The surface this minibinder covered was mostly helical, with a few strands along one edge. It offered a run of hydrophobic side chains bordered by many acidic ones, and it belonged to a Bacillaceae protein known as group-specific protein.

Target sequence: MFDPTAFDNMKVILEGLIYDKDLDGEYEIIDRNDYVNLSKMDRLFSIQFKKLSKLSYTTSCKITMSTTASDLFKELINGNTDVGCFIEFEFFLPKTMEIEIIQRSLLLFQNKTNEQYTPFYNIKQSILDKNKIESSVNIKFKAKMTEDDFDKIEELVHIAEIMLQWYDEQTLKEI

The binder, 63 residues long, started with a beta sheet laid across that surface and loops reaching out to either side.

Starting binder sequence: MRVRVDSPIPLPDDLRVLIATRPGEDRGYAEVTASDGRQYHARAVRDADGDWTVTVYIPRRFR

Backbone model:
Amino acid sequence: MFDPTAFDNMKVILEGLIYDKDLDGEYEIIDRNDYVNLSKMDRLFSIQFKKLSKLSYTTSCKITMSTTASDLFKELINGNTDVGCFIEFEFFLPKTMEIEIIQRSLLLFQNKTNEQYTPFYNIKQSILDKNKIESSVNIKFKAKMTEDDFDKIEELVHIAEIMLQWYDEQTLKEI
Amino acid sequence: MRVRVDSPIPLPDDLRVLIATRPGEDRGYAEVTASDGRQYHARAVRDADGDWTVTVYIPRRFR
């Protein structure tokens, strides 16, 4: 057993909450990444999941934790001070949605958190195959999350579940 | 205090275990790092003797 950094501790808790939902059959984990950016010496962890469903058009969510070389260095030198990580969500939509629908989704998101965030709506279309259009809503928290925020990690997963349900319902209404 | 690792798949020797839990709780999560650098997620449960059992879980998509 080795002593954890704050990043590793938060990562293991976030993973565990989502792994529990995979275990009980409510959600399915579809990707997981733990990267070190050699150019910047940054650390990034992401986990991507969706509701377990037989439908071919469901939304997935990726939650990303990231930290900079500066924050990692502070933890190693100073110990367990105010080191934290940045949090972002990305909701991968099965189709594009009208901006009004995206705006309503952000009102729902805002209702579930006191955190300030920067939202983006991304659209990616294949040049060669016009039917290959990907869209996503990316939400970046402005403030770092620290190890003392265990309850906030649970809130991240809860918000993601609410948003996934909401997006999937919007998709079904249009079919 | 000792740590036992239960796994549904064979793991290499020389495991490192990180346990993450709220202070004082006897249940939590863990990460098991194998000597080849692979990381596995696990649940952690502490018994009355203070020994941890860490049970590796493989997500359904990757079974």

Every structure and binding outcome here was predicted by computer, and none came from an experiment. A script chose the substitutions, and each variant was built on the running best and compared with it.

## Variant 1: Q39→R and H41→M

Q39→R and H41→M left the design a stronger predicted binder. On the binder's fourth strand, position 39 traded a backbone hydrogen bond with target R32 for a salt bridge with target D34, though it now sat near the target's positive K11 and R43. M41 kept the histidine's packing against target V12, E15 and Y19 but lost G16.

A flexible, nonpolar methionine may have suited that patch better, but neither substitution was tested alone. Both were carried forward.

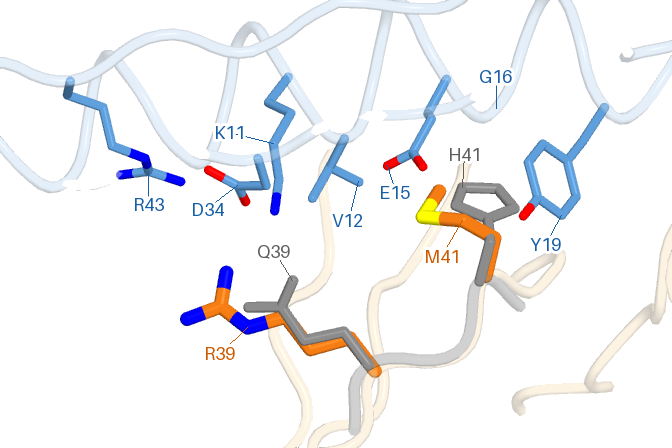
Q39→R and H41→M near target K11, V12, Y19 and D34, with old side chains in gray, new ones in orange and target residues in blue. In every panel, a dashed line is a polar contact in that particular model; the text counts only contacts that most of the models share.

## Variant 2: E31→S and R43→I

The prediction for E31→S with R43→I was essentially unaltered binding. The binder gave up two salt bridges, from E31 to target K11 and from its own R43 to target D20, and the replacements only grazed the surface.

Binder R27, however, picked up a salt bridge with target D20, and removing E31 took a negative charge away from target E15. Those changes may have offset the losses. The running best stayed as it was.

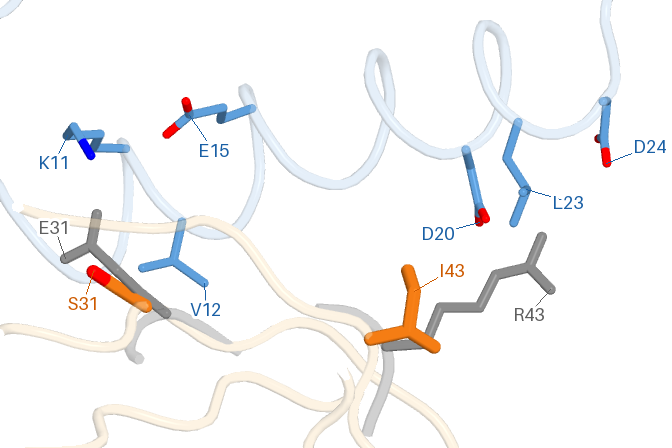
E31→S and R43→I beside target K11, V12, E15 and D20.

## Variant 3: E31→Y and Y57→H

The E31→Y and Y57→H changes seemed to hurt modelled binding badly. Y31 packed against target K11, V12 and E15 and made hydrogen bonds there, but could not retain the salt bridge to K11. H57 still reached target Y19 and L23 while losing the tyrosine's contacts with D22. Binder R39 also lost its pairing with target D34.

The new contacts apparently did not repay the lost ones, and the pair was dropped.

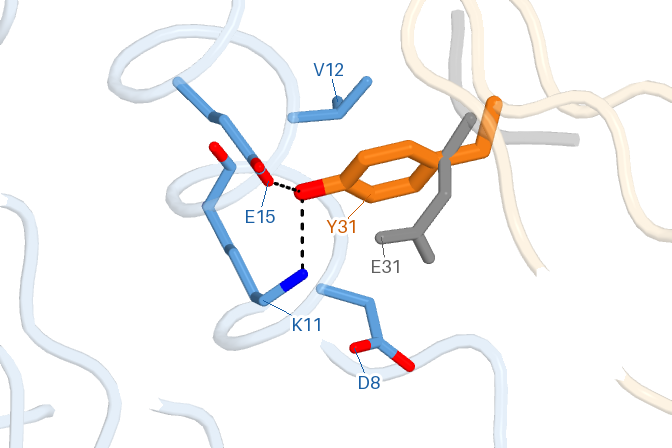
E31→Y among target D8, K11, V12 and E15.

## Variant 4: R61→L

Carrying R61→L, the binder formed a weaker predicted interaction than the running best did. In the binder's C-terminal loop, arginine had done two jobs, pairing with target E28 and packing against target I30. Leucine managed only the packing, which suggested that the charge mattered. The arginine stayed.

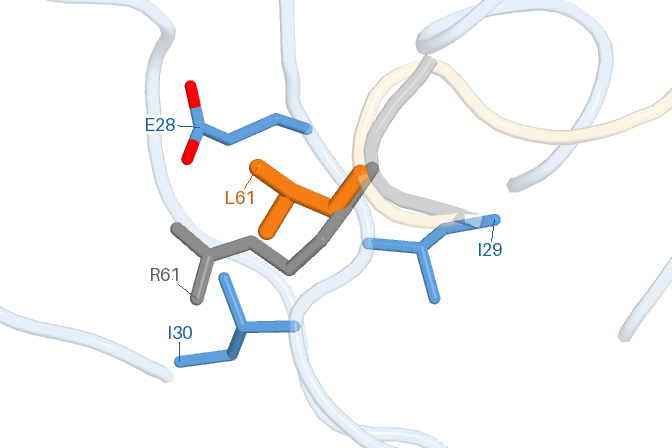
R61→L next to target E28, I29 and I30.

## Variant 5: Y29→D and A30→L

Next came Y29→D with A30→L, which greatly harmed predicted binding. No reliable bound arrangement emerged, so there were no new contacts to read.

On the binder's third strand, Y29 had rested against target G16, L17, D20 and F150 and hydrogen-bonded to D20, while A30 only brushed target V12. Aspartate would remove the ring and put one acid near another, though the larger leucine could also have been responsible. Neither was kept.

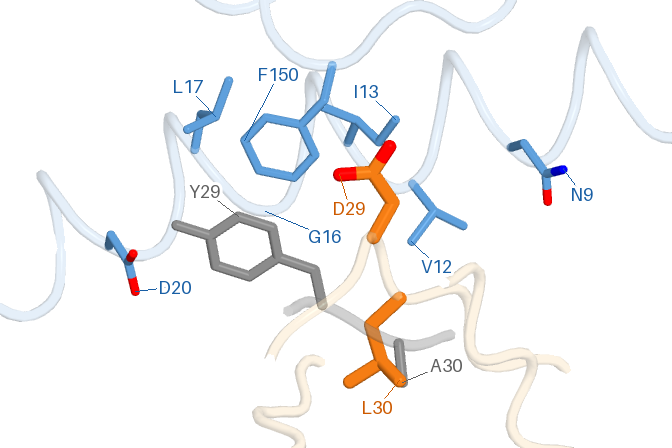
Y29→D and A30→L laid onto the earlier design's pose, near target V12, G16, L17, D20 and F150.

## Variant 6: A30→E and R61→Q

In the mutant with A30→E and R61→Q, computed binding was sharply diminished, and the binder could not be placed with confidence. Glutamine lacked the charge that had paired R61 with target E28, while glutamate brought bulk and charge to a position that had scarcely met the target. Either could have contributed, and both were discarded.

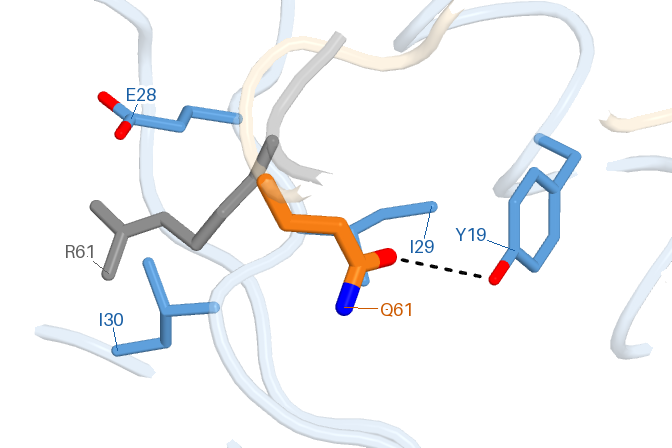
R61→Q with target Y19, E28, I29 and I30.

## Variant 7: R61→Y

R61→Y left the design a far weaker binder in the prediction. Tyrosine lost both the salt bridge to target E28 and the packing on target I30, merely skimming that strand. Elsewhere, binder Y29 lost contact with target F150.

Leucine had at least preserved the packing at this spot, which may explain why the rigid ring cost more. R61 was retained.

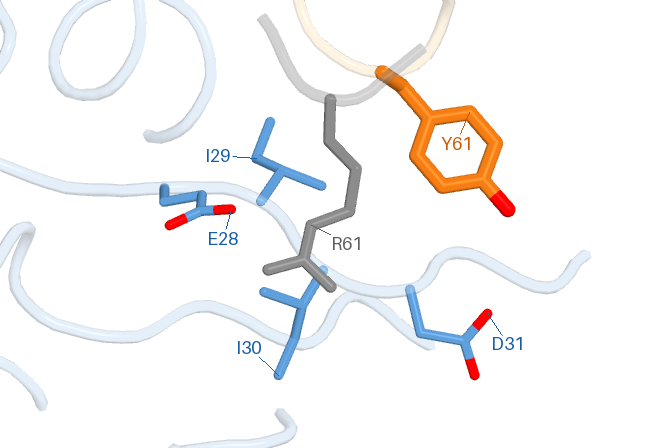
R61→Y alongside target E28, I29, I30 and D31.

## Variant 8: R43→T

For binder R43→T, the calculation returned impaired binding. The short threonine on the fourth strand hardly reached target D20, so the salt bridge was gone. When isoleucine had occupied this position in variant 2, binder R27 took over that pairing. No substitute appeared here, a plausible reason for the different outcome, and the substitution was dropped.

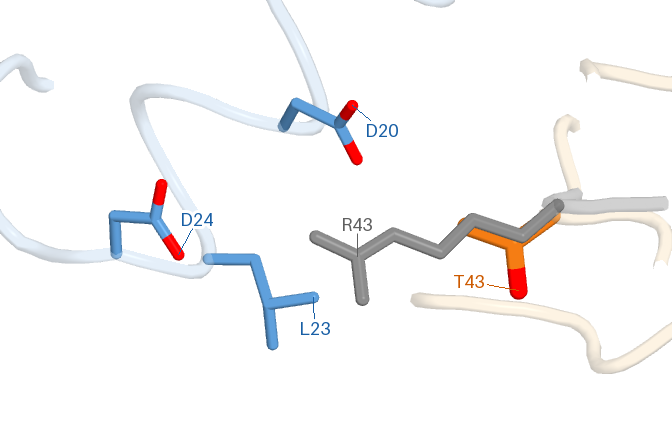
Binder R43→T facing target D20, L23 and D24.

## Variant 9: A30→W

The A30→W change appeared to do severe damage to predicted binding, leaving no trustworthy pose. Alanine had made only glancing contact with target V12, so lost contacts explained little.

Side chains alternate sides along a strand, and binder residues 29 and 31 both faced the target. Position 30 therefore probably pointed into the binder's own core, where tryptophan may not have fitted. Alanine stayed.

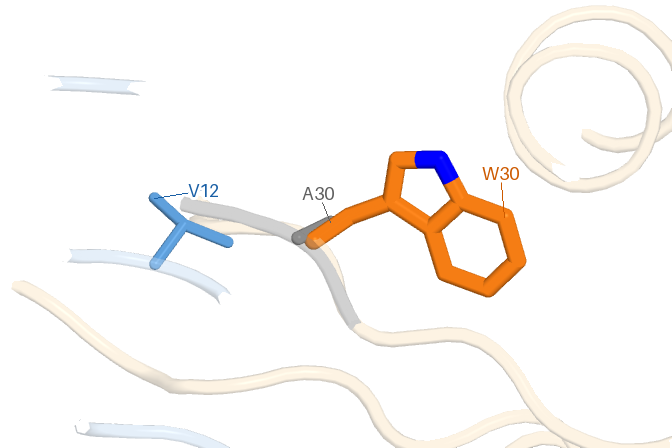
A30→W with target V12.

## Variant 10: T21→D

With T21→D, the binder's modelled interaction was much weaker than that of the running best, and no dependable complex was found. Threonine had sat in a loop, just within reach of target F150.

Its neighbour, binder R22, paired with target D151 and E154, so an added negative charge may have been unwelcome near those acids. A change in loop shape was also possible. The variant was set aside.

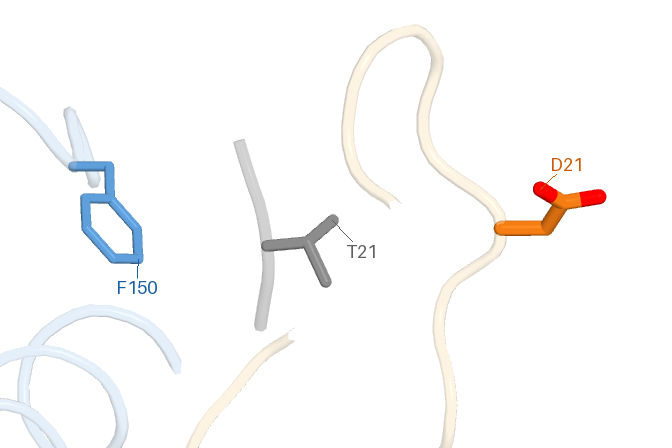
T21→D laid onto the earlier design's pose, beside target F150.

## Variant 11: A20→V

Consider A20→V, which helped predicted binding. On the binder's second strand, alanine had packed against target V12 and I13. Valine kept both and also reached target N9 and F150, although binder L18 lost its contact with target V12.

Two extra methyl groups probably filled spare room on this largely hydrophobic patch, and valine is also well suited to strands. This became the running best.

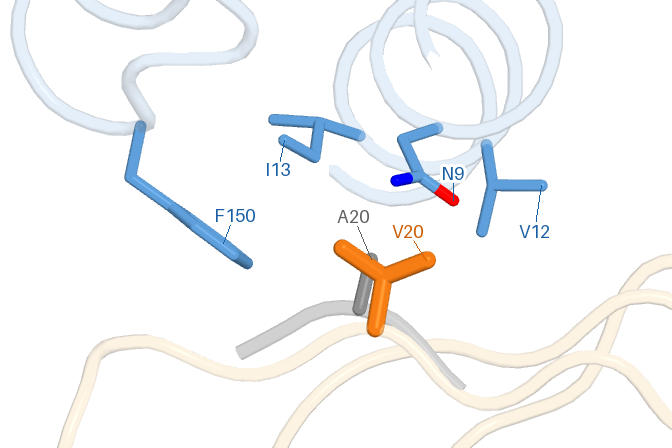
A20→V among target N9, V12, I13 and F150.

## Variant 12: T21→N and Y57→M

The mutant combining T21→N and Y57→M showed enhanced computed binding. N21, neutral unlike the earlier aspartate, grazed target F150 much as threonine had. M57 kept the packing against target Y19 and L23 but gave up the tyrosine's hydrogen bonds to target D22 and L23.

The contacts did not explain the gain, and the credit could not be divided. Both substitutions were carried forward.

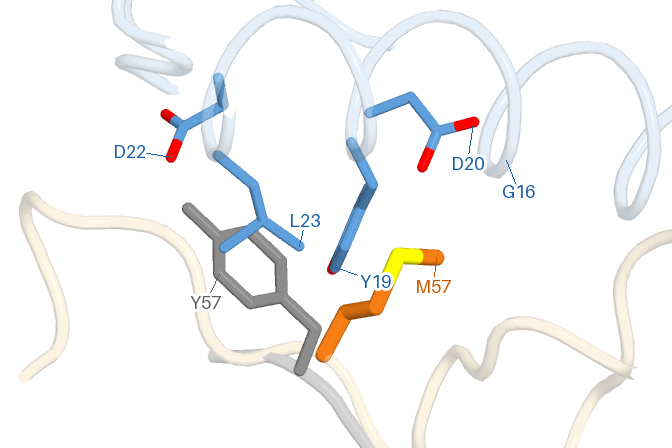
Y57→M near target Y19, D22 and L23.

## Variant 13: P59→K and R60→F

P59→K and R60→F made for a weaker predicted binder. Proline had rested on target Y19 and I29, whereas lysine lay against target D22 and L23. R60 had made backbone hydrogen bonds with target D22 and packed against E28 and L52, but phenylalanine found no lasting contact.

Binder R61 also left target I30 and gained a salt bridge with target D22. The loop seemed to have rearranged at the expense of its hold on the target's strands, and the pair was rejected.

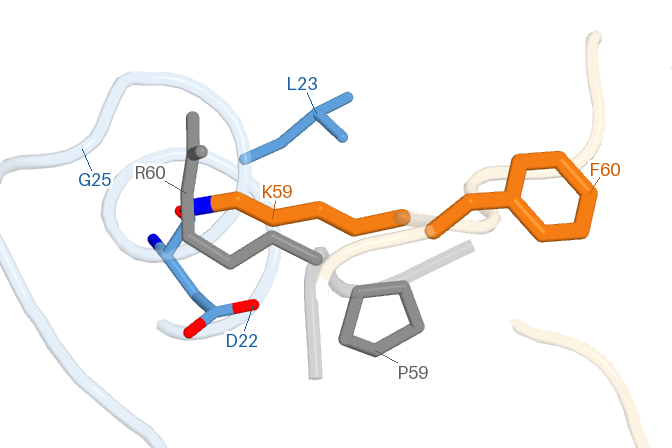
P59→K and R60→F near target D22, L23 and G25, with the old binder laid onto the new pose.

## Variant 14: R22→N and Y29→W

Modelling R22→N with Y29→W gave impaired binding. R22 had packed against target F150 and formed salt bridges with D151 and E154, none of which asparagine maintained. W29 preserved much of the tyrosine's role, including a hydrogen bond to target D20, and gained target I13 while losing F150.

The missing salt bridges looked the likelier cause, although the tryptophan could not be cleared. Neither substitution was kept.

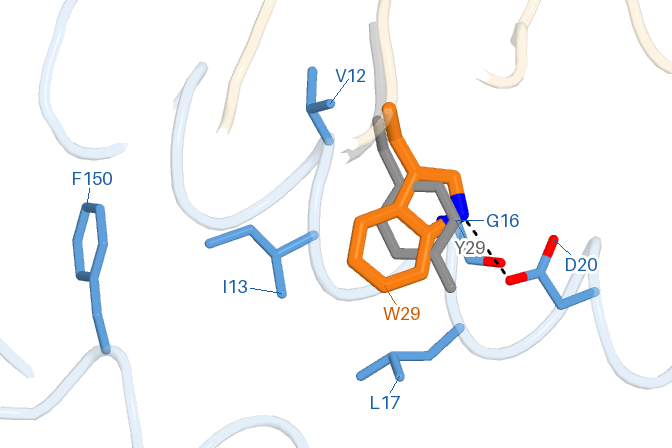
Y29→W among target I13, G16, L17, D20 and F150.

## Variant 15: Y29→S

The Y29→S change seemed to hurt greatly, with no convincing complex predicted. Serine retained a hydroxyl but lacked the ring that had spanned target G16, L17, D20 and F150.

A glycine such as target G16 leaves a shallow hollow on a helix, which a neighbouring aromatic ring can cover. Losing that cover probably contributed here, and perhaps with the earlier aspartate too. Y29 remained.

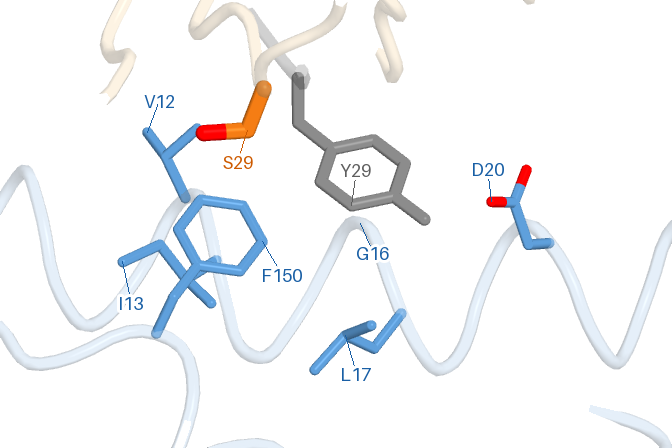
Y29→S laid onto the earlier design's pose, near target G16, L17, D20 and F150.

## Variant 16: V20→W

Bearing V20→W, the binder was expected to hold the target less tightly than the running best. Tryptophan packed against target I13 and F150 but surrendered valine's contacts with N9 and V12. Binder L18 also came away from target D8, and binder Y29 from target F150.

The space that accommodated valine was apparently too small to take an indole without disturbing its neighbours. Valine stayed.

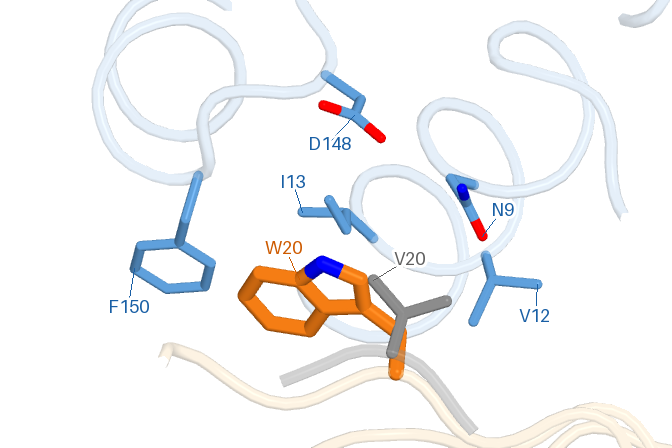
V20→W beside target N9, V12, I13 and F150.

## Variant 17: M57→Y and P59→L

Take M57→Y together with P59→L, a pair that hurt predicted binding. Both positions kept their packing partners, target Y19 and L23 for residue 57 and target Y19 and I29 for residue 59. The restored tyrosine did not regain its earlier hydrogen bonds, and binder R61 lost its salt bridge with target E28.

Proline's rigidity may have helped position the loop, though it was never replaced alone. The running best was unchanged.

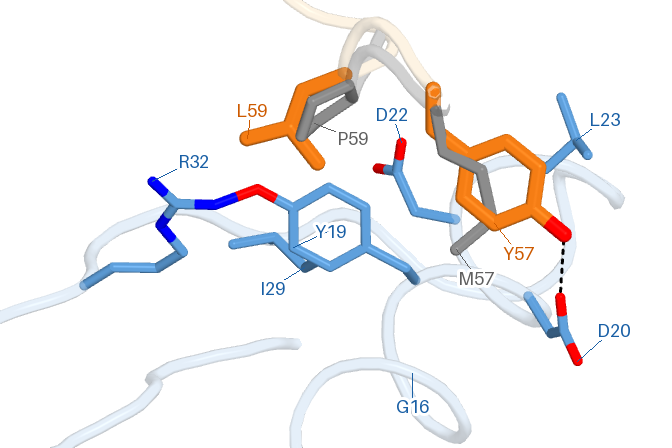
M57→Y and P59→L near target Y19, D22, L23 and I29.

## Variant 18: F62→Y

In the F62→Y mutant, computed binding was more or less preserved. Phenylalanine, near the end of the binder, had only brushed target I29, and tyrosine made no persistent contact. An added hydroxyl at so peripheral a position probably had little to act on. It was not adopted.

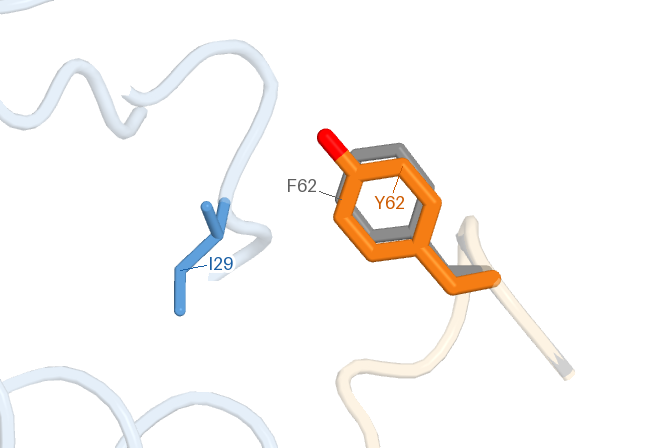
F62→Y with target I29.

## Variant 19: V20→Q and F62→H

V20→Q and F62→H left the design a much weaker predicted binder. Glutamine kept valine's packing against target N9, V12 and I13 and added a hydrogen bond to N9. Histidine lost the phenylalanine's faint touch on target I29.

The contacts alone did not account for such a drop. Burying a polar amide against hydrophobic residues may have been costly, but the histidine's share was unknown. Both were discarded.

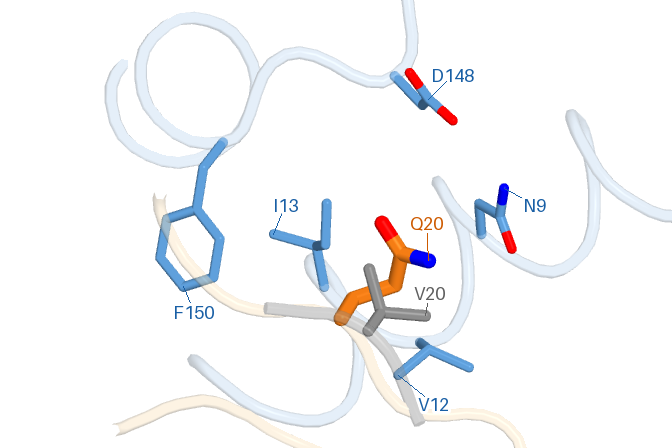
V20→Q among target N9, V12, I13 and F150.

## The final design and what the target wanted

The overall best was variant 12, which carried A20→V, T21→N, Q39→R, H41→M and Y57→M. It was predicted to bind far better than the starting design, and its interface was modelled with confidence.

Final binder sequence: MRVRVDSPIPLPDDLRVLIVNRPGEDRGYAEVTASDGRRYMARAVRDADGDWTVTVMIPRRFR

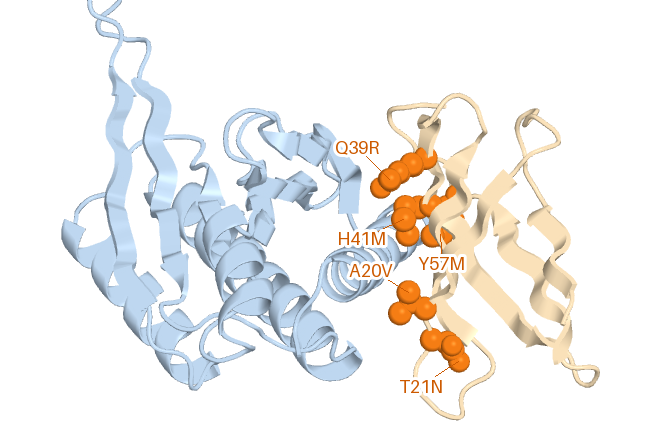
The final complex, with the target in pale blue, the binder in pale orange and side chains that differ from the start as orange spheres.

The predictions favored a closely fitted hydrophobic centre. Binder position 20 did best with valine against target V12 and I13, the only gain traced to a single substitution. Position 29 appeared to need an aromatic ring over target G16 and L17. Methionines at 41 and 57 both packed against target Y19, although each arrived with a second substitution. R39 was one of those companions, and its salt bridge to target D34 was absent from the final complex.

Around that centre, the predictions favored arginines facing the target's acids: binder R22 with D151 and E154, binder R43 with D20, and binder R61 with E28. Single substitutions supported the last two. Keeping binder P59 and R60 together was also preferred, probably because they held their loop against the target.

The predictions argued against bulk at binder position 30, negative charge at 21, a small polar residue at 29, and an oversized or possibly a polar one at 20. They also discouraged removing the salt bridges to target D20 and E28 without compensation nearby.